The target is a macrolide ABC transporter ATP-binding protein from Brachybacterium.

Target sequence: MTAASTRRERASTTSGSAPVIDLHGVRVSYGHDPALRGIDLQIAAGEQVAVMGPSGCGKSTLLHVLAGVLDADEGTRQVLGEELGALREKDRAQLRLARMGMIFQFGDLIGELTLAENLSLPLQLLGGRPARIRAEVEAMLERLGLGEVAGRRAAQVSGGQAQRAAVGRALIHQPALLLADEPTGALDTVAADTVMDALMETVTEQGTTLVVVTHDNRVAAHLDRLVSMRDGELVS

Starting nanobody, numbered sequentially along the chain: QVQLQESGGGLVQAGGSLRLSCAASGSISSPTNTTWYRQAPGKQREWVATMLFIGTAYYASSVEGRFTLSRDNAKNTVYLQMNSLKPEDTAVYYCNLQGRSGQYWGQGTQVTVSS

This is the structural model for those sequences.
């Protein structure tokens, strides 16, 4: 019997199970400009990993490959037990909806919708019952300190509030994998710390596997494992 | 220097279908969301539908069930399939890309639905 025998908490134990991310020799070019030059990367369930490197080193391209929105020119990509190159786009989209969350620097909320409406969307698409969705969204907004602005349109709240709501939307359906691209890069230091605290607290509570790409050491300091990237290659 | 070109508009009778395209040219190296808006003469611009970078699509209640977004990443093109068209859908339809470096707008394509 292991500490995770009931599957209640994976973040507190490490097992020898298959990695959540298992990349071998992944290459990507934009036309003639190589972006990834042979990536090998393994990430276990529940790991919280920062991928660091200078601007233009391929960090965002790596996340897009992991999400299956960008094809690899070469190599294999096993993500959440699936070889992404072998899936049809319909199946990749379903994997992203059901099993993944994404956070971007610019906050990708739908500006015409309220914060509550934005957080509801993943659960609605997954067929959740309206009353349960409302309860889960309310609880998440309270946890994020957004209860009083829940009815405000996303375009009308502060950048920090929008980004905390983006954290909530990315995690409301409890994905197995969260991919974050410079999640605080557009925020001042105080707002950035608030967003990172909310992100790490929620990810840890859910046992989510987390990959953050960033150039900011302050962001990376929140994470368990640091992987360095330069010129389309991993260097650590 | 991303440029957007909408196409696929035209005249159609009520109940008919059209497929709009939003094709992006130039280098797109960052995540983008694609949004369709529409504007009828004398009215405010109205949100129609958004496809997030990750491929998830959301729709305004007035079009849900009738309009469908899809994407061809190889062509940097997002499509809006419009079925069961109504005269109220008559408008200029605009494509918007939003990403890290800001927003890009197309010139618009006219959709006219006759009764």
């Amino acid at each position: 019997m292991t500490a995770a025998s009931t599957r209640r908490e994976r973040a507190s134990t490490t097992s020898g199970s298959a990695p959540v991310i298992d990349l071998h020799g992944v290459r990507v070019s934009y036309g003639h400009d190589p972006a990834l030059r042979g990536i090998d990367l393994q990430i276990a369930a529940g790991e919280q990993v920062a991928v660091m490197g200078p601007s233009g080193c391929g960090k965002s391209t790596l996340l897009h490959v992991l999400a299956g929105v960008l094809d690899a020119d070469e190599g294999t990509r096993q993500v959440l037990g699936e070889e992404l190159g072998a899936l049809r786009e319909k199946d990749r989209a379903q994997l992203r909806l059901a099993r993944m969350g994404m956070i971007f620097q610019f906050g990708d909320l739908i500006g015409e919708l309220t914060l509550a409406e934005n957080l509801s969307l993943p659960l609605q698409l997954l067929g959740g019952r309206p009353a349960r969705i409302r309860a889960e969204v309310e609880a998440m907004l309270e946890r994020l300190g957004l209860g009083e602005v829940a009815g405000r349109r996303a375009a009308q709240v502060s950048g920090g509030q929008a980004q905390r709501a983006a954290v909530g939307r990315a995690l409301i359906h409890q994905p197995a994998l969260l991919l974050a691209d410079e999640p605080t890069g557009a925020l001042d230091t105080v707002a950035a710390d608030t967003v990172m605290d909310a992100l790490m607290e929620t990810v840890t509570e859910q046992g989510t596997t987390l990959v953050v790409v960033t150039h900011d050491n302050r962001v990376a300091a929140h994470l368990d494992r640091l992987v360095s990237m330069r010129d389309g290659e991993l260097v650590s | 220097q991303v440029q957007l070109q909408e196409s696929g508009g035209g005249l159609v009778q009520a109940g008919g279908s059209l497929r709009l395209s939003c094709a992006a040219s130039g280098s797109i190296s960052s995540p983008t969301n694609t949004t369709w808006y529409r504007q009828a003469p004398g009215k405010q611009r109205e949100w129609v539908a958004t496809m997030l970078f990750i491929g998830t699509a959301y729709y305004a209640s007035s079009v849900e069930g009738r309009f469908t977004l899809s994407r061809d990443n190889a062509k940097n093109t997002v499509y809006l399939q419009m079925n069961s068209l109504k005269p109220e859908d008559t408008a200029v339809y605009y494509c918007n890309l939003q990403g890290r470096s800001g927003q890009y707008w197309g010139q618009g394509t006219q959709v006219t639905v006759s009764s």

All structures and binding outcomes here are computed predictions, not measurements.

## Variant 1: I54A

In the binder's CDR2, I54 packs against target R96 and M102 and makes a backbone hydrogen bond to R96. What happens when it shrinks to alanine?

Prediction: Affinity is lower than for the starting design, which remains the running best. A54 keeps the hydrogen bond and the M102 contact but stops packing on R96, a loss that may matter in this setting.

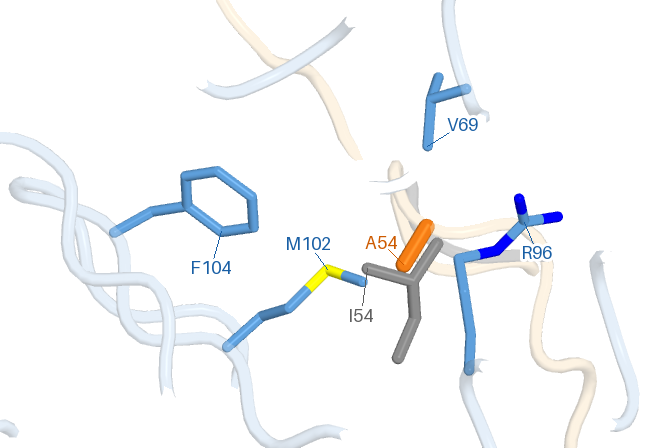
I54A beside target R96 and M102, with the old side chain gray, the new one orange and target residues blue. Dashes in these pictures mark polar contacts in a single prediction; the discussion ignores those that don't recur across predictions.

## Variant 2: L52G

L52, in CDR2, only grazes target D108 and R169. How does the binder fare with glycine there?

Prediction: Affinity falls sharply, and the complex cannot be modelled with confidence. Such light contacts do not explain this, but glycine may loosen a loop that leucine supports.

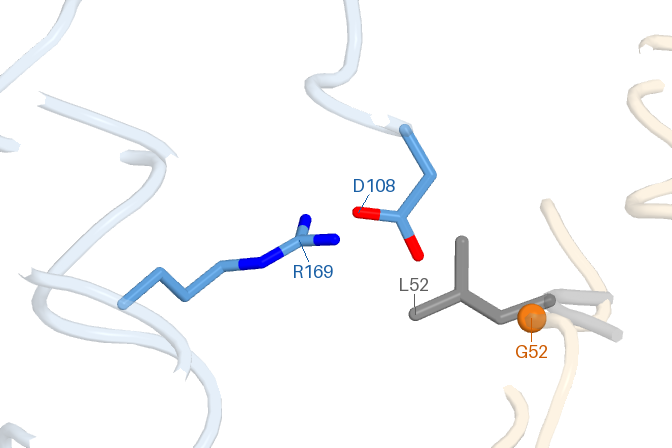
L52G with target D108 and R169.

## Variant 3: P31R and F53Y

P31 in CDR1 and F53 in CDR2 both rest on target H64 and F104, and F53 also touches V69. What do arginine and tyrosine do together?

Prediction: The pair lowers affinity. R31 hydrogen-bonds to target S60 and forms a salt bridge with D181, while Y53 keeps H64 and F104 and also bonds to D181. The binder's R100 loses its own bridge to D181, suggesting competition for that carboxylate, though neither mutation can be blamed individually.

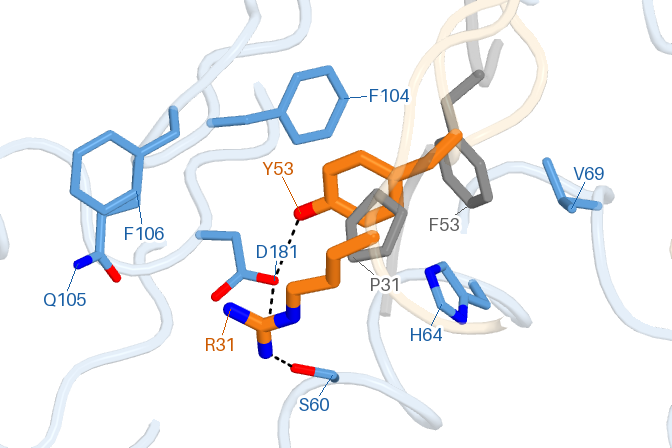
P31R and F53Y among target S60, H64, F104 and D181.

## Variant 4: Y58V

Y58, in CDR2, lies against target I110, L121 and L125. How does the smaller valine compare?

Prediction: Affinity is higher, and this becomes the running best. V58 retains I110 and L121, while the binder's F53 trades target H64 for F106. A compact nonpolar side chain probably fits this aliphatic patch better, perhaps letting CDR2 settle differently.

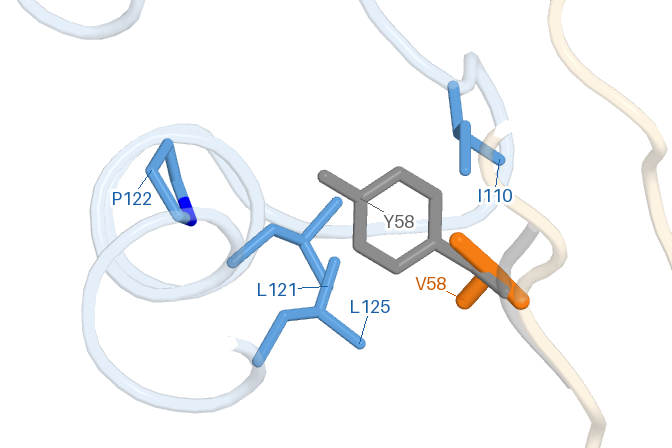
Y58V with target I110, L121 and L125.

## Variant 5: F53Y and G99S

The binder's F53 now packs on target F104 and F106, and G99 in CDR3 brushes F106. What follows from a hydroxyl-bearing residue at each position?

Prediction: Affinity rises, so both mutations join Y58V in the running best. Y53 keeps the aromatic contacts, adds target M102 and hydrogen-bonds to D108, while S99 still only brushes F106. Tyrosine's mix of packing and hydrogen bonding is a plausible cause, but its effect is not isolated.

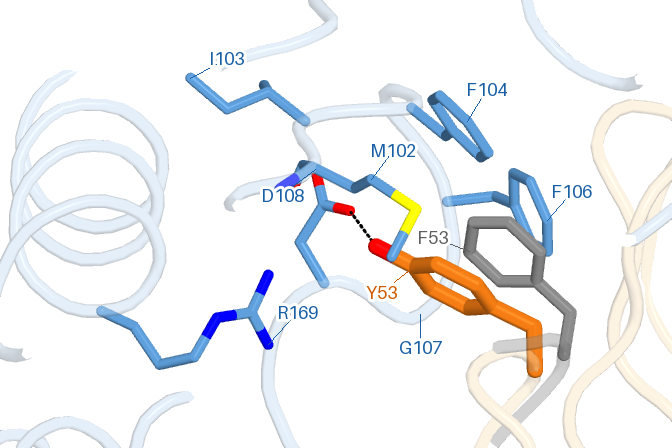
F53Y with target M102, F104, F106 and D108.

## Variant 6: R100K

R100, in CDR3, has a hydrogen bond to target S60 and a salt bridge to D181. What changes with lysine?

Prediction: Affinity is about the same, and R100 stays. K100 reproduces both interactions and also packs on target F106, so either positive side chain appears to serve.

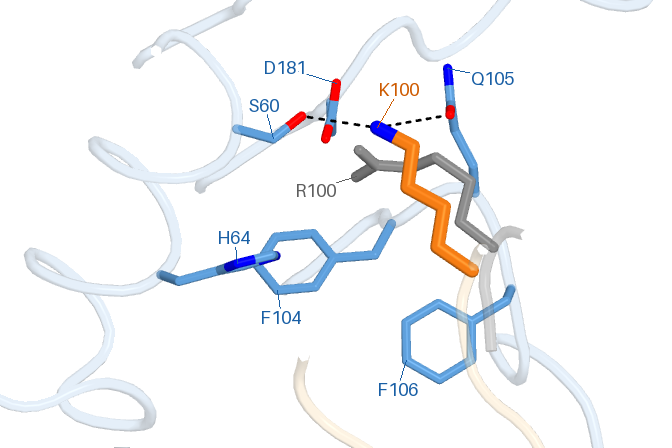
R100K near target S60, F106 and D181.

## Variant 7: Y53R

The binder's Y53 packs on target M102, F104 and F106 and hydrogen-bonds to D108. How does arginine perform in its place?

Prediction: Affinity is much lower. R53 forms a salt bridge with D108 but keeps only F104 among its packing partners. The charge pair apparently cannot repay the loss of a ring on this largely nonpolar surface.

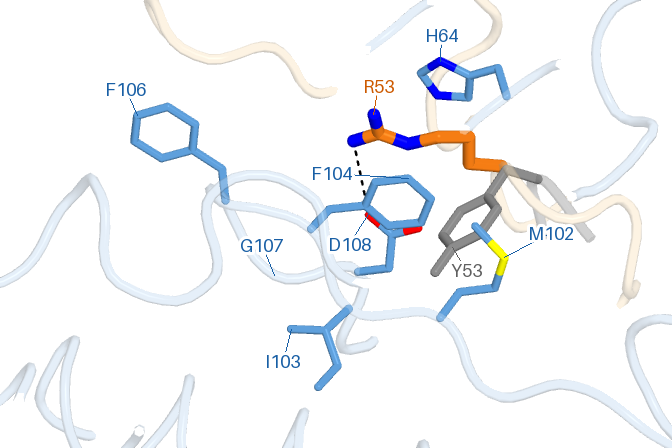
Y53R with target M102, F104, F106 and D108.

## Variant 8: V58R

The binder's V58 sits against target I110 and L121. What does arginine do here?

Prediction: There is a large drop in affinity, and no reliable binding pose emerges. A long, charged side chain would probably be crowded and poorly solvated among these hydrophobic residues.

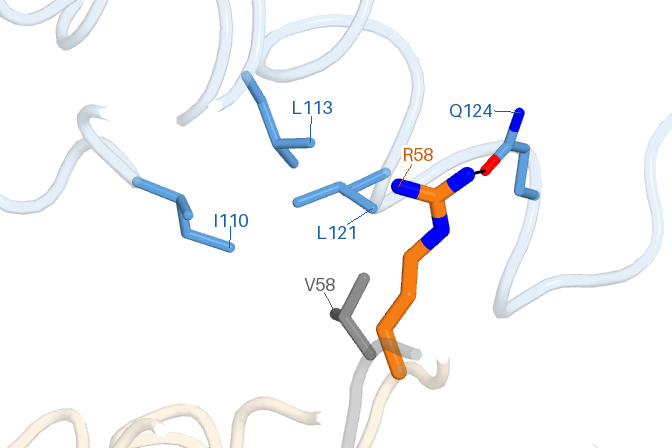
V58R with target I110, L113 and L121.

## Variant 9: S30E

S30, in CDR1, makes only glancing contact with target H64. What is the effect of a negative charge?

Prediction: Affinity hardly moves, and the running best stands. E30 finds no lasting partner on the target, suggesting that it lies at the interface's edge.

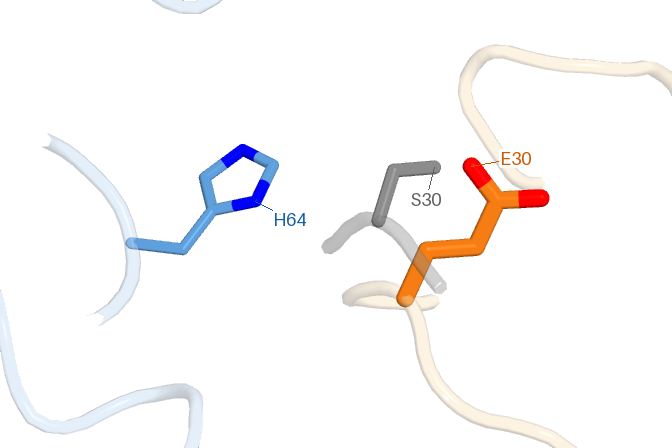
S30E near target H64.

## Variant 10: S29P

S29, in CDR1, packs on target Y30 and hydrogen-bonds to it through the backbone. How does proline compare?

Prediction: Affinity is essentially unchanged, so S29 is kept. P29 makes no persistent target contact, which suggests that the link to Y30 contributes little.

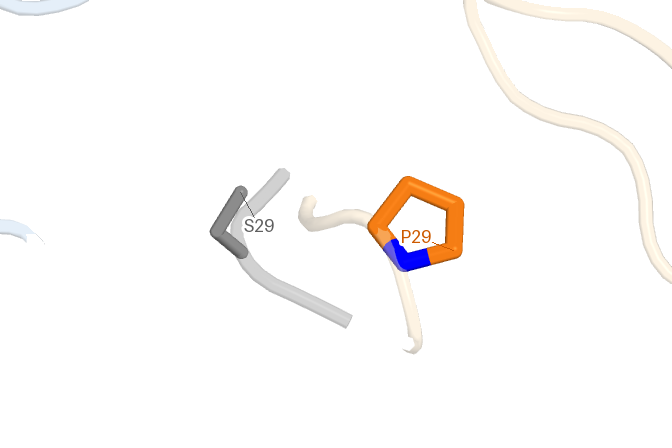
S29P, with the old binder laid onto the new pose and no target residue close enough to draw.

## Variant 11: A57V

A57, in CDR2, lightly touches target L125. What happens with the larger valine?

Prediction: The mutation lowers affinity and is dropped. V57 has no stable contact with the target, so the contacts offer little explanation. Its branched side chain may strain the loop.

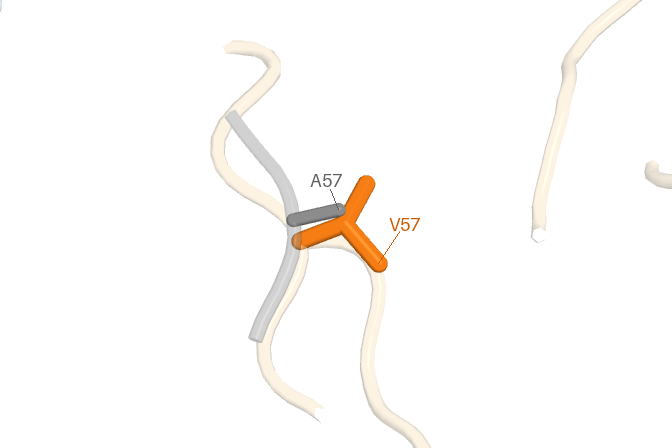
A57V, with no target residue close enough to draw.

## Variant 12: Y53N

The binder's Y53 combines a hydrogen bond to target D108 with packing on M102, F104 and F106. How does the small, polar asparagine fare?

Prediction: Affinity is far lower. N53 preserves the D108 bond and the F104 contact but loses M102 and F106. As with arginine, satisfying D108 seems insufficient without broad packing.

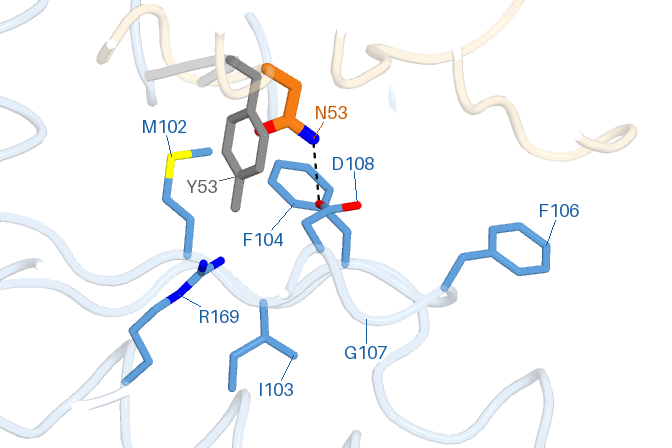
Y53N with target M102, F104, F106 and D108.

## Variant 13: G55I

G55, in CDR2, just reaches target A93 and R96. What comes of adding an isoleucine side chain?

Prediction: Affinity drops steeply. I55 packs on target L97, but hydrogen bonds are lost elsewhere, including one from framework Y37 to target E112. The bulk may displace the binder, or the turn may need backbone angles that glycine adopts most easily.

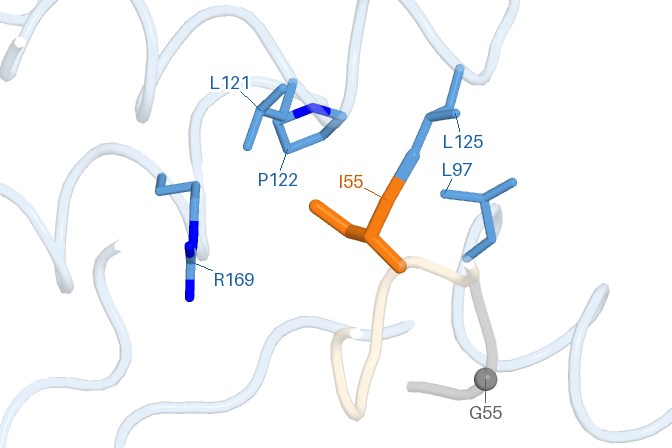
G55I near target L97, L121 and L125, with the old binder laid onto the new pose.

## Variant 14: Y53R and S99P

The binder's Y53 contacts target M102, F104, F106 and D108, while S99 skims F106. How do arginine and proline behave in combination?

Prediction: Together they give much lower affinity. R53 packs only on F104, this time without a salt bridge, and P99 makes no steady contact. Y53R alone already causes a large loss, so proline's share is unknown.

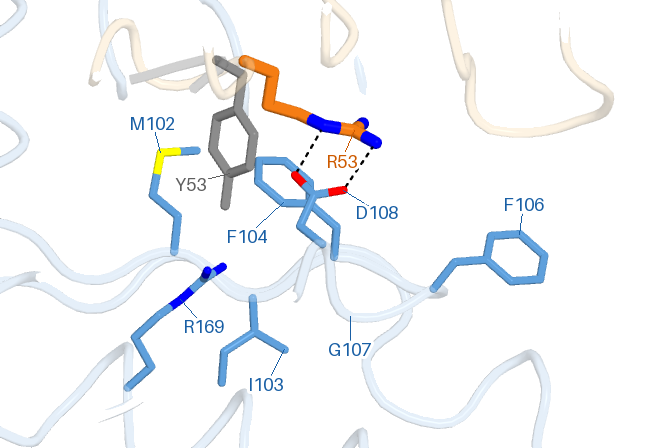
Y53R with target F104, F106 and D108.

## Variant 15: I54A

The binder's I54 still packs on target R96 and M102, with a backbone hydrogen bond to R96. What does alanine do now that Y58V, F53Y and G99S are present?

Prediction: This time affinity is higher, and the variant becomes the running best. A54 keeps only the backbone bond, while the binder's T32 gains packing on target F104 and D108 and a hydrogen bond to D108. With Y53 also covering M102, isoleucine may be dispensable, and removing it may let the loops reseat. The contrast with variant 1 shows that a mutation's effect can depend on its background.

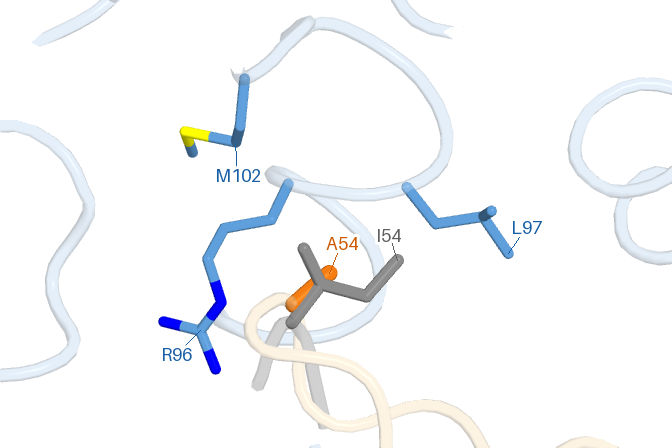
I54A with target R96, L97 and M102.

## Variant 16: Y53P

The binder's Y53 now hydrogen-bonds to target H64 and packs on H64, A67, V69, M102 and F104. What does proline make of this site?

Prediction: A large loss of affinity follows. P53 touches only F104, and the binder's T32 loses its hold on target F104 and D108. Proline is probably too small to fill the site and may also distort CDR2.

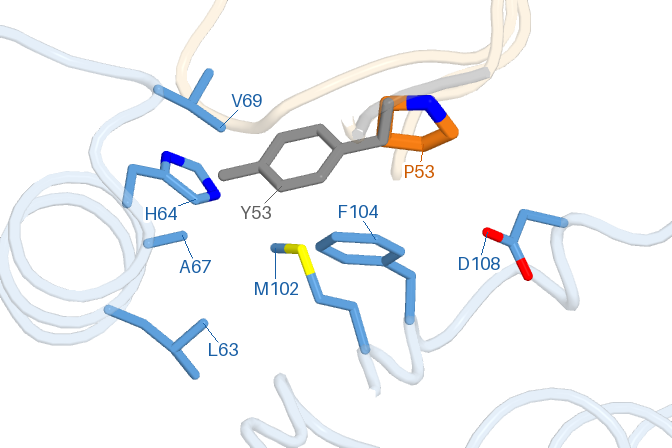
Y53P among target H64, A67, V69, M102 and F104.

## Variant 17: T32S and N33T

In CDR1, T32 packs on target F104 and D108 and hydrogen-bonds to D108, while N33 bonds to the D108 backbone. How do serine and threonine compare?

Prediction: Affinity stays roughly level, and the running best is retained. S32 merely grazes target F106, but T33 hydrogen-bonds to D108, and the binder's P31 picks up target H64 and F104. CDR1 seems able to redistribute these contacts.

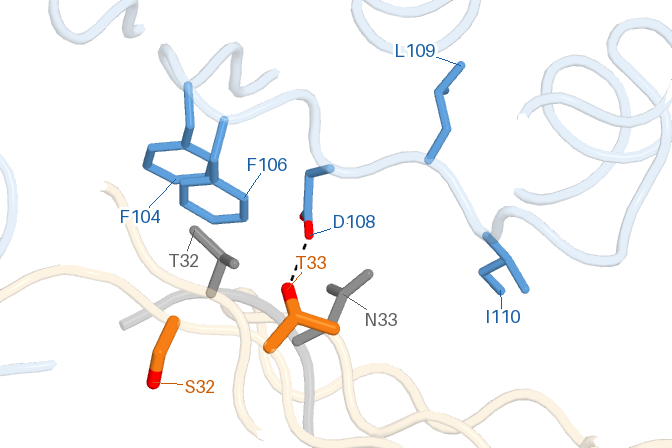
T32S and N33T with target F104, F106 and D108.

## The final design

Variant 15 is the best overall, carrying F53Y, I54A, Y58V and G99S. Its predicted affinity is far higher than that of the starting design, and its interface is modelled with confidence.

Final sequence: QVQLQESGGGLVQAGGSLRLSCAASGSISSPTNTTWYRQAPGKQREWVATMLYAGTAVYASSVEGRFTLSRDNAKNTVYLQMNSLKPEDTAVYYCNLQSRSGQYWGQGTQVTVSS

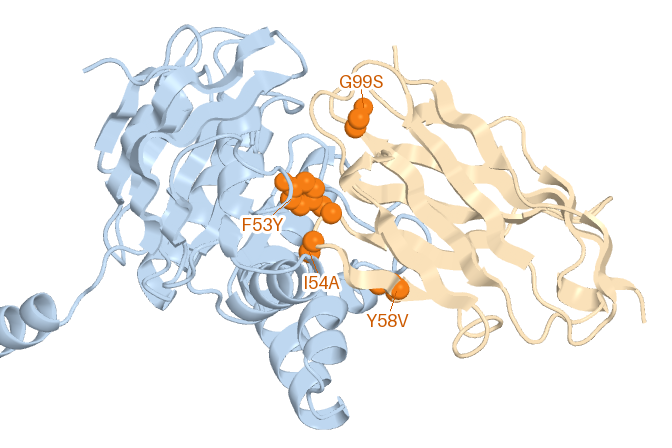
The final complex, with the target pale blue, the binder pale orange and side chains that differ from the start as orange spheres.

## What the target wants

The predictions favor an aromatic side chain at binder position 53, where tyrosine spans target H64, A67, V69, M102 and F104. They also favor a compact hydrophobic residue at 58, against target I110 and L121. The binder's W47 and T50 pack on I110 too, though neither was varied.

Polar contacts complete the modelled interface. Binder position 100 pairs with target D181 equally well as arginine or lysine, and small polar residues at 32 and 33 engage target D108. Binder Y37 hydrogen-bonds to target E112, and binder R71 forms a salt bridge with target E89. Position 54 bonds to target R96 through its backbone, with alanine favored only alongside the other retained mutations.

The predictions argue against arginine, asparagine or proline at binder position 53, arginine at 58, glycine at 52 and added bulk at 55 or 57, while the mutations at 29 and 30 make little difference. A new salt bridge or hydrogen bond is not expected to make up for lost packing at the center of this interface.